# Tuning a minibinder against a DUF3870 protein

The starting design is an 89-residue minibinder that lays a strand and a helix against its target, a DUF3870 domain-containing protein from Eubacteriales.

Target sequence: MEGKTHLFSGHAQLPKGIPMRDHLDRATALLEVDLERHIVVKASFITVLPHTSEFLSSIVKGYDLTQGIGPLIREIEGRAHLNSIRAFCKATEIAYEHYREYIKMLNSVDLDEAGFKSHC

Starting design: VTEKEVEELLRQLNTTEQFVEFHRRFIIKLSKFMKEEELEDYDFDYVVEFDKNGNINKVYVRIKDDPNYEKTLELIRKAAKEVLEEMKQ

Structure prediction before any mutation:
Amino acid sequence: MEGKTHLFSGHAQLPKGIPMRDHLDRATALLEVDLERHIVVKASFITVLPHTSEFLSSIVKGYDLTQGIGPLIREIEGRAHLNSIRAFCKATEIAYEHYREYIKMLNSVDLDEAGFKSHC
Amino acid sequence: VTEKEVEELLRQLNTTEQFVEFHRRFIIKLSKFMKEEELEDYDFDYVVEFDKNGNINKVYVRIKDDPNYEKTLELIRKAAKEVLEEMKQ
Repeated sequence: MEGKTHLFSGHAQLPKGIPMRDHLDRATALLEVDLERHIVVKASFITVLPHTSEFLSSIVKGYDLTQGIGPLIREIEGRAHLNSIRAFCKATEIAYEHYREYIKMLNSVDLDEAGFKSHC
Repeated sequence: VTEKEVEELLRQLNTTEQFVEFHRRFIIKLSKFMKEEELEDYDFDYVVEFDKNGNINKVYVRIKDDPNYEKTLELIRKAAKEVLEEMKQ
């Protein structure tokens, strides 16, 4: 671990009728992020097969989130030819959105603040 | 049951690897409980802050826009408690 990190989760439903759905009903992505560098230092994907999880993790590890999530999603889709890949991409996007929301919260000077006005 | 109670339960996990194992078991168990209660959807996620030694510093839990919020939270707590107990032995 390089200093403090934060883990962000995201999940999406798997398509019905694919083999993985018989074991798990949701795709899950867990992104561990260094918030000073905005880099994914570790990624974990919940799949049935460990090799698949490790492969997806290898694509995501080291990604600079300040580039936005689009380039990462395109790389995942281009390299991981899996029936469930759209669901894992959605899970990754959701984890990214939680990261963005958390960063906005930290940058807000809301005290009691009233986070109500911080959003537009 | 409150989000803070769930957050406190999750503090029993210490590493990303433990969270991965927990989450895998948890989603299976929660989905079973949700089906038994005839509930279809939930939007539950968490954010975990680790210190530089890799230990948990804080856990934040989120449940968004759930018309059955109290019941969903109860099932989440139940599933989380069961999985955590199974992982301890």

The binder's first strand pairs with the target's sheet through backbone hydrogen bonds from Y46, V48 and F50 to target S9, L7 and T5. Its second helix crosses target T28 and I46 and reaches the target loop at L24 and D25. Below, residues belong to the binder unless marked as the target's.

All structures and effects on binding are computed estimates, untested by experiment. Each variant is built on the reference, the best design so far, and compared with it.

## The loop, helix and pairing strand

Q: Loop residue Y42 rests against target R26. What does Y42G do?

A: Predicted binding is reduced. Glycine hardly reaches target R26, and although D41 now contacts that arginine, it apparently cannot replace the aromatic ring.

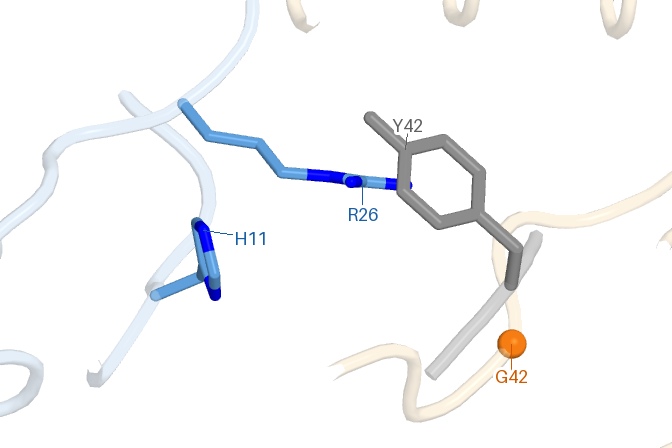
Y42G near target H11 and R26, with the old side chain gray, the new residue orange and target residues blue. The close-ups each come from a single predicted structure, whose polar contacts are dashed; only those that persist from model to model count as bonds in the text.

Q: On the helix, R24 contacts target I46 and I27 contacts target L24. How does R24K with I27M fare?

A: Predicted binding is essentially unchanged. Lysine keeps the contact with target I46, methionine lies against target H11 and R26 instead, and Y46 loses target L30. The gains and losses may cancel.

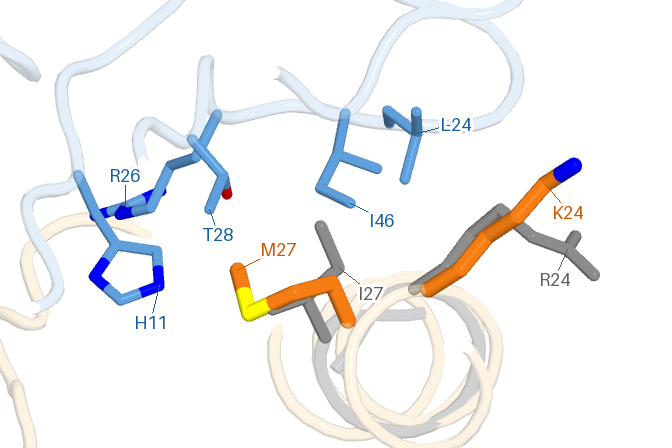
R24K and I27M with target H11, L24, R26, T28 and I46.

Q: Strand residue D45 hydrogen-bonds to target S9 and touches target H98. What follows from D45H?

A: Predicted affinity rises, and D45H enters the reference. Histidine both touches and hydrogen-bonds to target H98, while K64 replaces R62 in a salt bridge with target E101. The new bond may help, as may removing a negative charge near that glutamate.

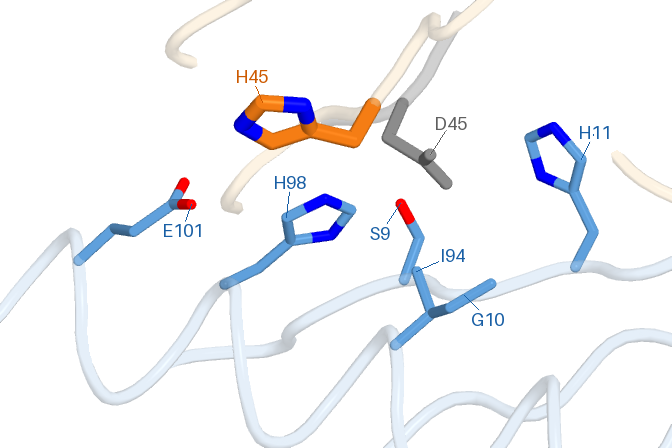
D45H with target S9, H98 and E101.

Q: Loop residue E40 only grazes target R26. Does E40S matter?

A: Predicted affinity holds steady. Serine makes only marginal contact with target Q13 and R26, suggesting that this position contributes little.

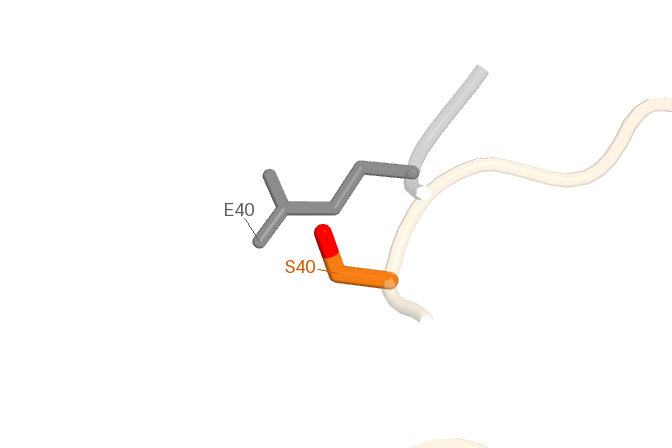
E40S, with no target residue near enough to show.

Q: R24 touches target I46, while V48 pairs with and nestles against target L7. What happens with R24H and V48W?

A: Predicted binding is sharply reduced. The complex cannot be modelled reliably, so the new contacts are unknown. Tryptophan may be too bulky for the paired strand, but the two effects are not separated.

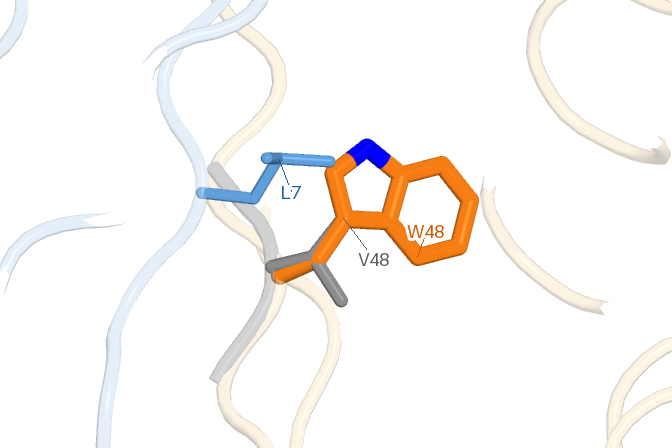
V48W with target L7.

Q: What about R24I alone, again replacing the arginine that touches target I46?

A: Predicted binding stays about the same. Isoleucine meets target I46 as arginine and lysine do, so a stretch of hydrocarbon seems sufficient, with or without a charge.

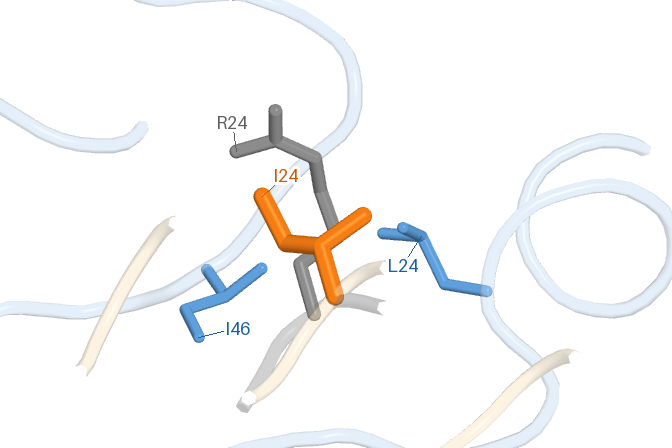
R24I with target L24 and I46.

## Along the paired strand

Q: F44 skims target H11, and H45 hydrogen-bonds to target H98. What do F44Y and H45L do together?

A: Predicted affinity falls. Tyrosine settles against target H11, and leucine touches target H98 but cannot hydrogen-bond to it. That loss may matter, although the bonds from S31 to target D25 and from Y42 to target R26 also disappear, and neither substitution is tested alone.

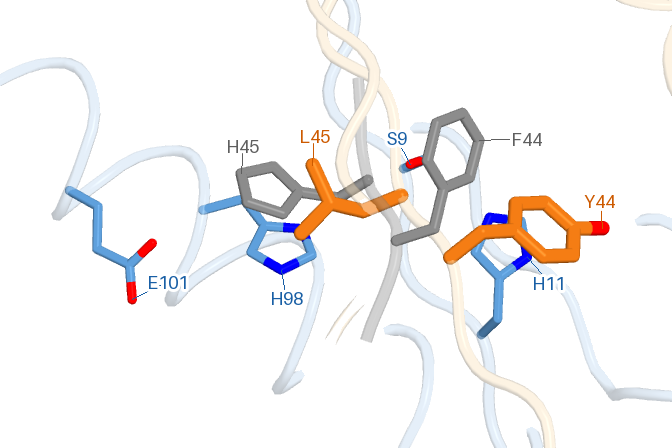
F44Y and H45L with target S9, H11, H98 and E101.

Q: E49 forms a salt bridge with target K4 and lies against target H6. What is the effect of E49L?

A: Predicted binding is reduced. Leucine retains the contact with target H6, which points to the missing charge pair as the likely cost.

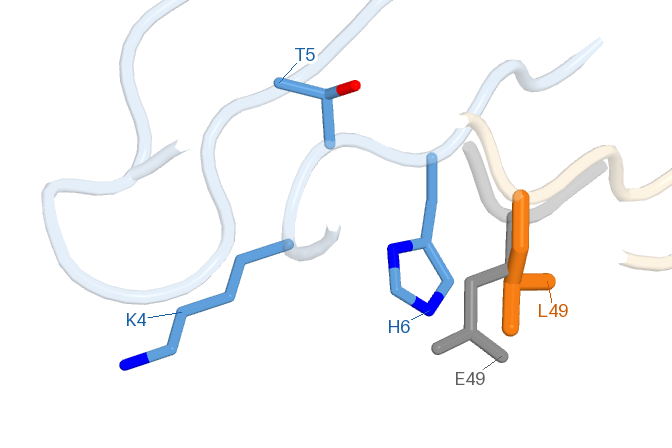
E49L with target K4, T5 and H6.

Q: H45 touches and hydrogen-bonds to target H98. How does H45N compare?

A: Predicted binding is about unchanged, and the reference keeps histidine. Asparagine preserves both interactions, so its amide appears to be an adequate stand-in in this background.

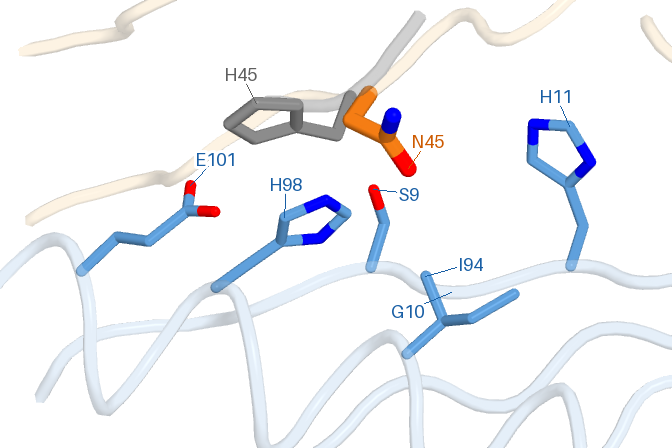
H45N with target S9, H98 and E101.

Q: Y46 sits against target S9 and bonds to it through the backbone. What does Y46E do?

A: Predicted affinity stays level. Glutamate maintains backbone bonding and adds a side-chain hydrogen bond to target S9. Meanwhile, H23 trades its contacts with target T28 and I46 for target L30, perhaps offsetting the gain.

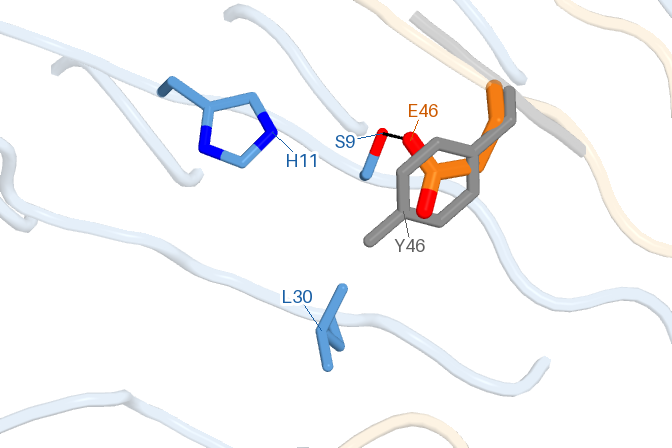
Y46E with target S9, H11 and L30.

Q: E49 pairs with the charge of target K4, while F50 bonds to the backbone of target T5 and contacts target L7 and E32. What comes of E49N with F50H?

A: Predicted affinity falls steeply. Asparagine touches target H6 but forms no salt bridge. Histidine hydrogen-bonds to the backbone of target T5, yet the backbone pairing and phenylalanine's packing are gone. Together these losses probably loosen the end of the strand.

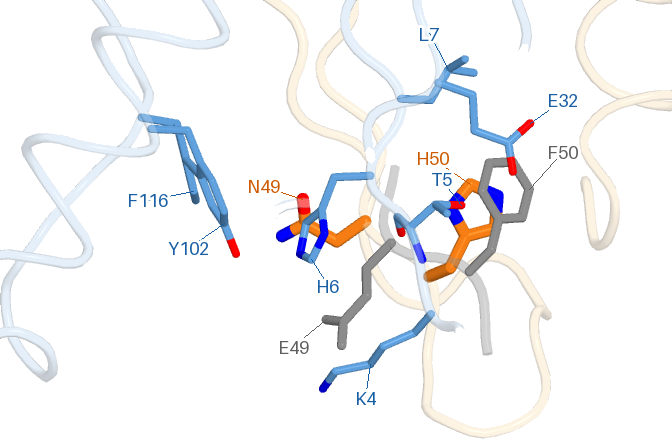
E49N and F50H with target K4, T5, H6, L7 and E32.

## The helix beside the target loop

Q: I28 leans on target L24. What happens with I28F?

A: Predicted binding is improved, and I28F joins D45H in the reference. The ring reaches target H23, L24 and V48, while binder I27 and S31 also gain contact with target L24. The larger hydrophobic side chain plausibly covers this patch more fully.

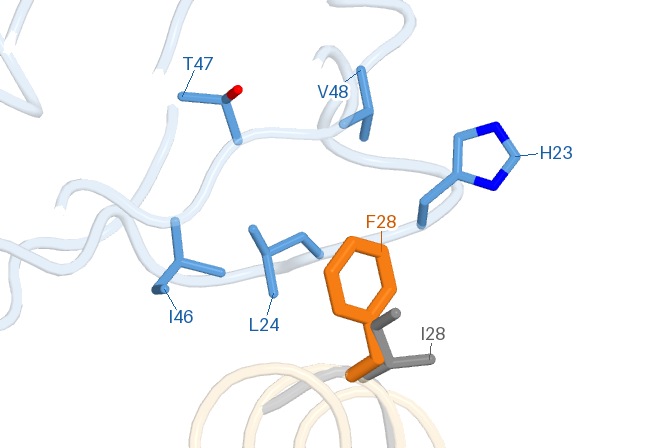
I28F with target H23, L24 and V48, with the old binder superposed on the new pose.

Q: F28 covers that patch, and S31 touches target L24 and hydrogen-bonds to target D25. What do F28A and S31G do?

A: Predicted binding shows no clear change, so the reference stands. Both small residues nearly lose touch with the target, while T16, H23 and I27 pick up contacts elsewhere. The contacts do not readily explain why so much trimming is tolerated.

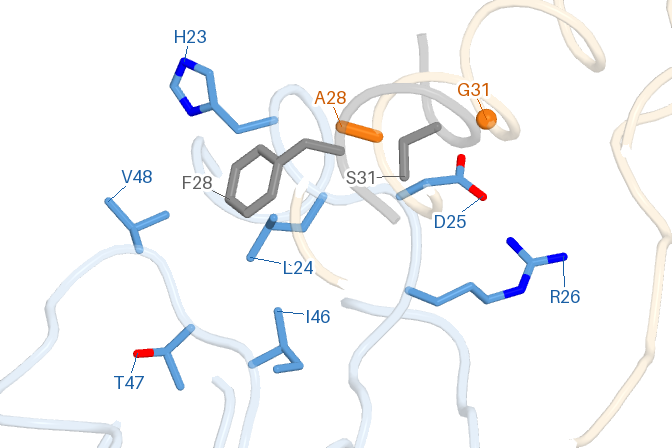
F28A and S31G with target H23, L24, D25 and V48.

## Polar contacts on the strand and loop

Q: E49 contacts target K4 and H6 and forms a salt bridge with the lysine. How does E49A fare?

A: Predicted affinity falls. Alanine keeps only the contact with target H6. As with leucine, losing the negative charge is the likely reason, though some helix contacts also shift.

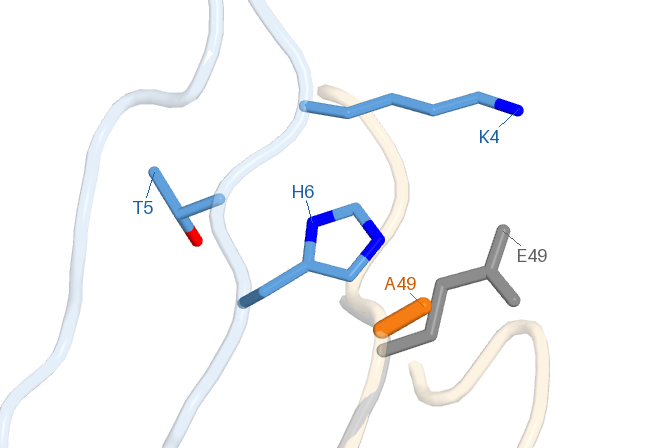
E49A with target K4, T5 and H6.

Q: Loop residue D41 scarcely reaches target R26. What is the effect of D41T?

A: Predicted binding is reduced. Threonine is similarly peripheral, but neighbouring Y42 loses its hydrogen bond and packing with target D25. Aspartate may therefore act indirectly, by shaping the loop.

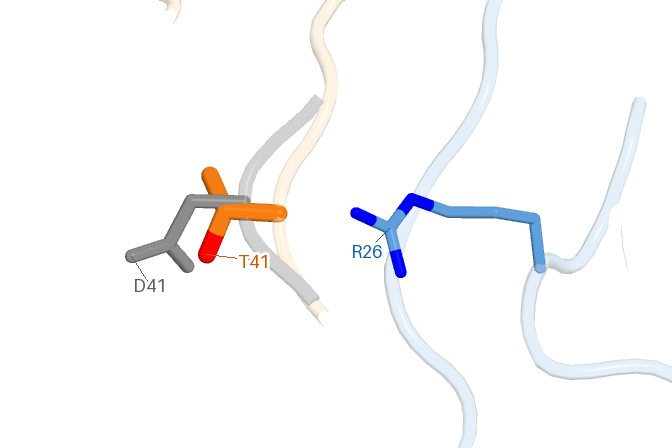
D41T with target R26.

Q: H45 still touches and hydrogen-bonds to target H98. What does H45N do now that the reference carries F28?

A: This time predicted binding is greatly reduced. Asparagine again keeps both interactions, so the local contacts offer no explanation. Farther away, H23 loses its bond to target T28, F44 loses packing on target H11, and F50 leaves target E32. The substitution's effect seems to depend on the rest of the binder.

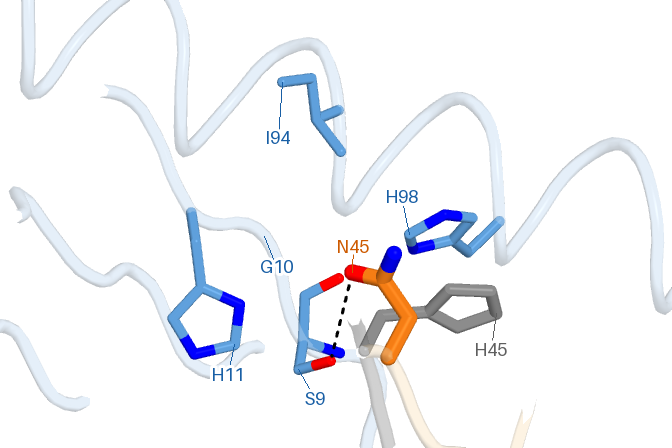
H45N with target S9, H11, I94 and H98.

## The helix face and the strand's end

Q: I27 rests on target L24, and K52, just past the strand, brushes target E2 and G3. What follows from I27T with K52R?

A: Predicted affinity falls. Arginine contacts target E2 and bonds to its backbone, but threonine only grazes target D25, and F28 and S31 also lose target L24. Lost hydrophobic packing may outweigh the new peripheral bond.

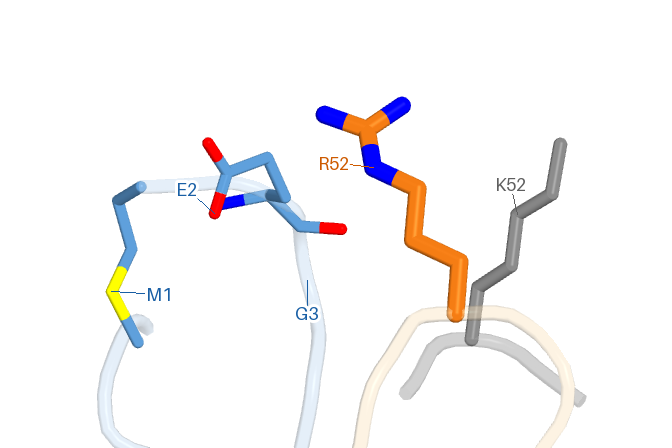
K52R with target M1, E2 and G3.

Q: Binder H23 hydrogen-bonds to target T28 and contacts target T28, L30 and I46. What does H23L do?

A: Predicted binding is strongly reduced. Leucine keeps target L30 and I46 but loses target T28, and I27, F28 and S31 all come off target L24. Histidine may help position the helix. Its hydrogen bond is unlikely to be the whole story, since the Y46E variant loses that bond without a clear penalty.

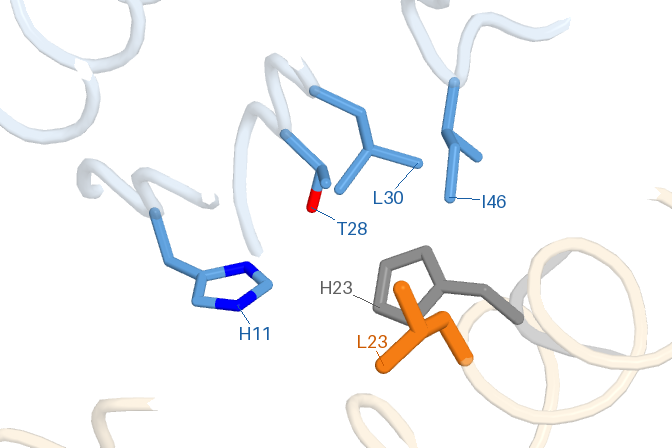
H23L with target H11, T28, L30 and I46.

Q: S31 touches target L24 and hydrogen-bonds to target D25, while V48 pairs with target L7. How does S31P with V48I fare?

A: Predicted affinity rises substantially, and both substitutions enter the reference. Proline rests against target D25 without serine's hydrogen bonds, isoleucine keeps the pairing and packing with target L7, and F50 gains target H6. A snugger fit on the strand or a more constrained helix end could be responsible, but neither substitution can be credited alone.

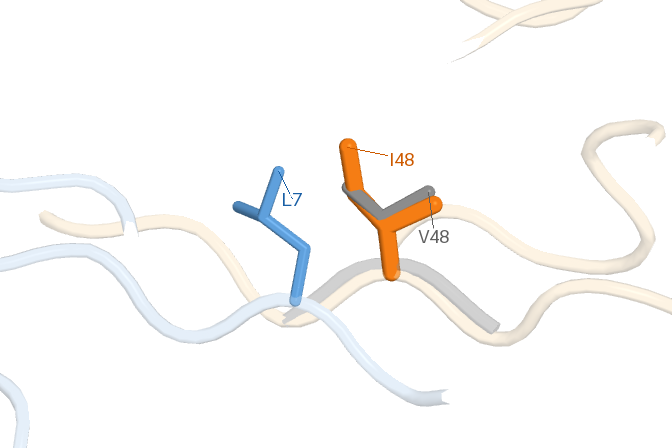
V48I with target L7.

## What this target favors

The best design carries I28F, S31P, D45H and V48I. Its predicted binding is much improved over the start, and its interface is modelled with confidence.

Final design: VTEKEVEELLRQLNTTEQFVEFHRRFIFKLPKFMKEEELEDYDFHYVIEFDKNGNINKVYVRIKDDPNYEKTLELIRKAAKEVLEEMKQ

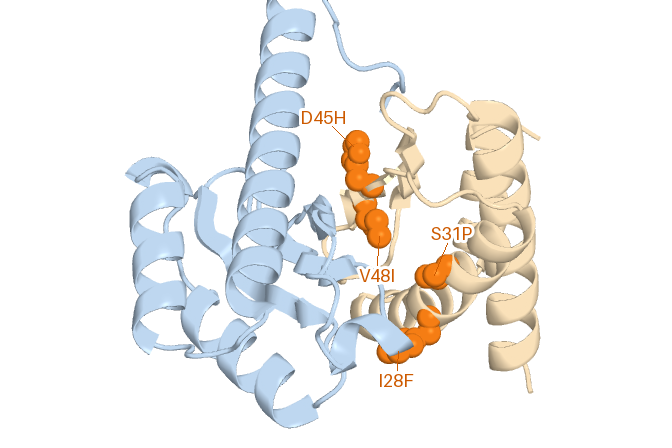
The final complex, with the target pale blue, the binder pale orange and side chains that differ from the start as orange spheres.

The predictions favor a binder strand paired with target T5, L7 and S9, with a branched aliphatic residue at 48 and phenylalanine at 50 against target L7. They also favor glutamate at 49 near target K4, although that salt bridge is absent from the final model. At 45, histidine is the most dependable partner tried for target H98.

On the helix, they favor histidine at 23 against target T28 and hydrophobic side chains at 27 and 28 against target L24, though alanine at 28 is tolerated alongside glycine at 31. Proline at 31 does well in combination with isoleucine at 48. Positions 24 and 40 and the side chain at 46 allow some freedom.

The predictions argue against leucine at 23, uncharged residues at 49, and loop substitutions that disturb Y42's contacts with target D25 and R26. Tryptophan at 48, histidine at 50, leucine at 45 and threonine at 27 also warrant caution, though each appears only alongside another substitution.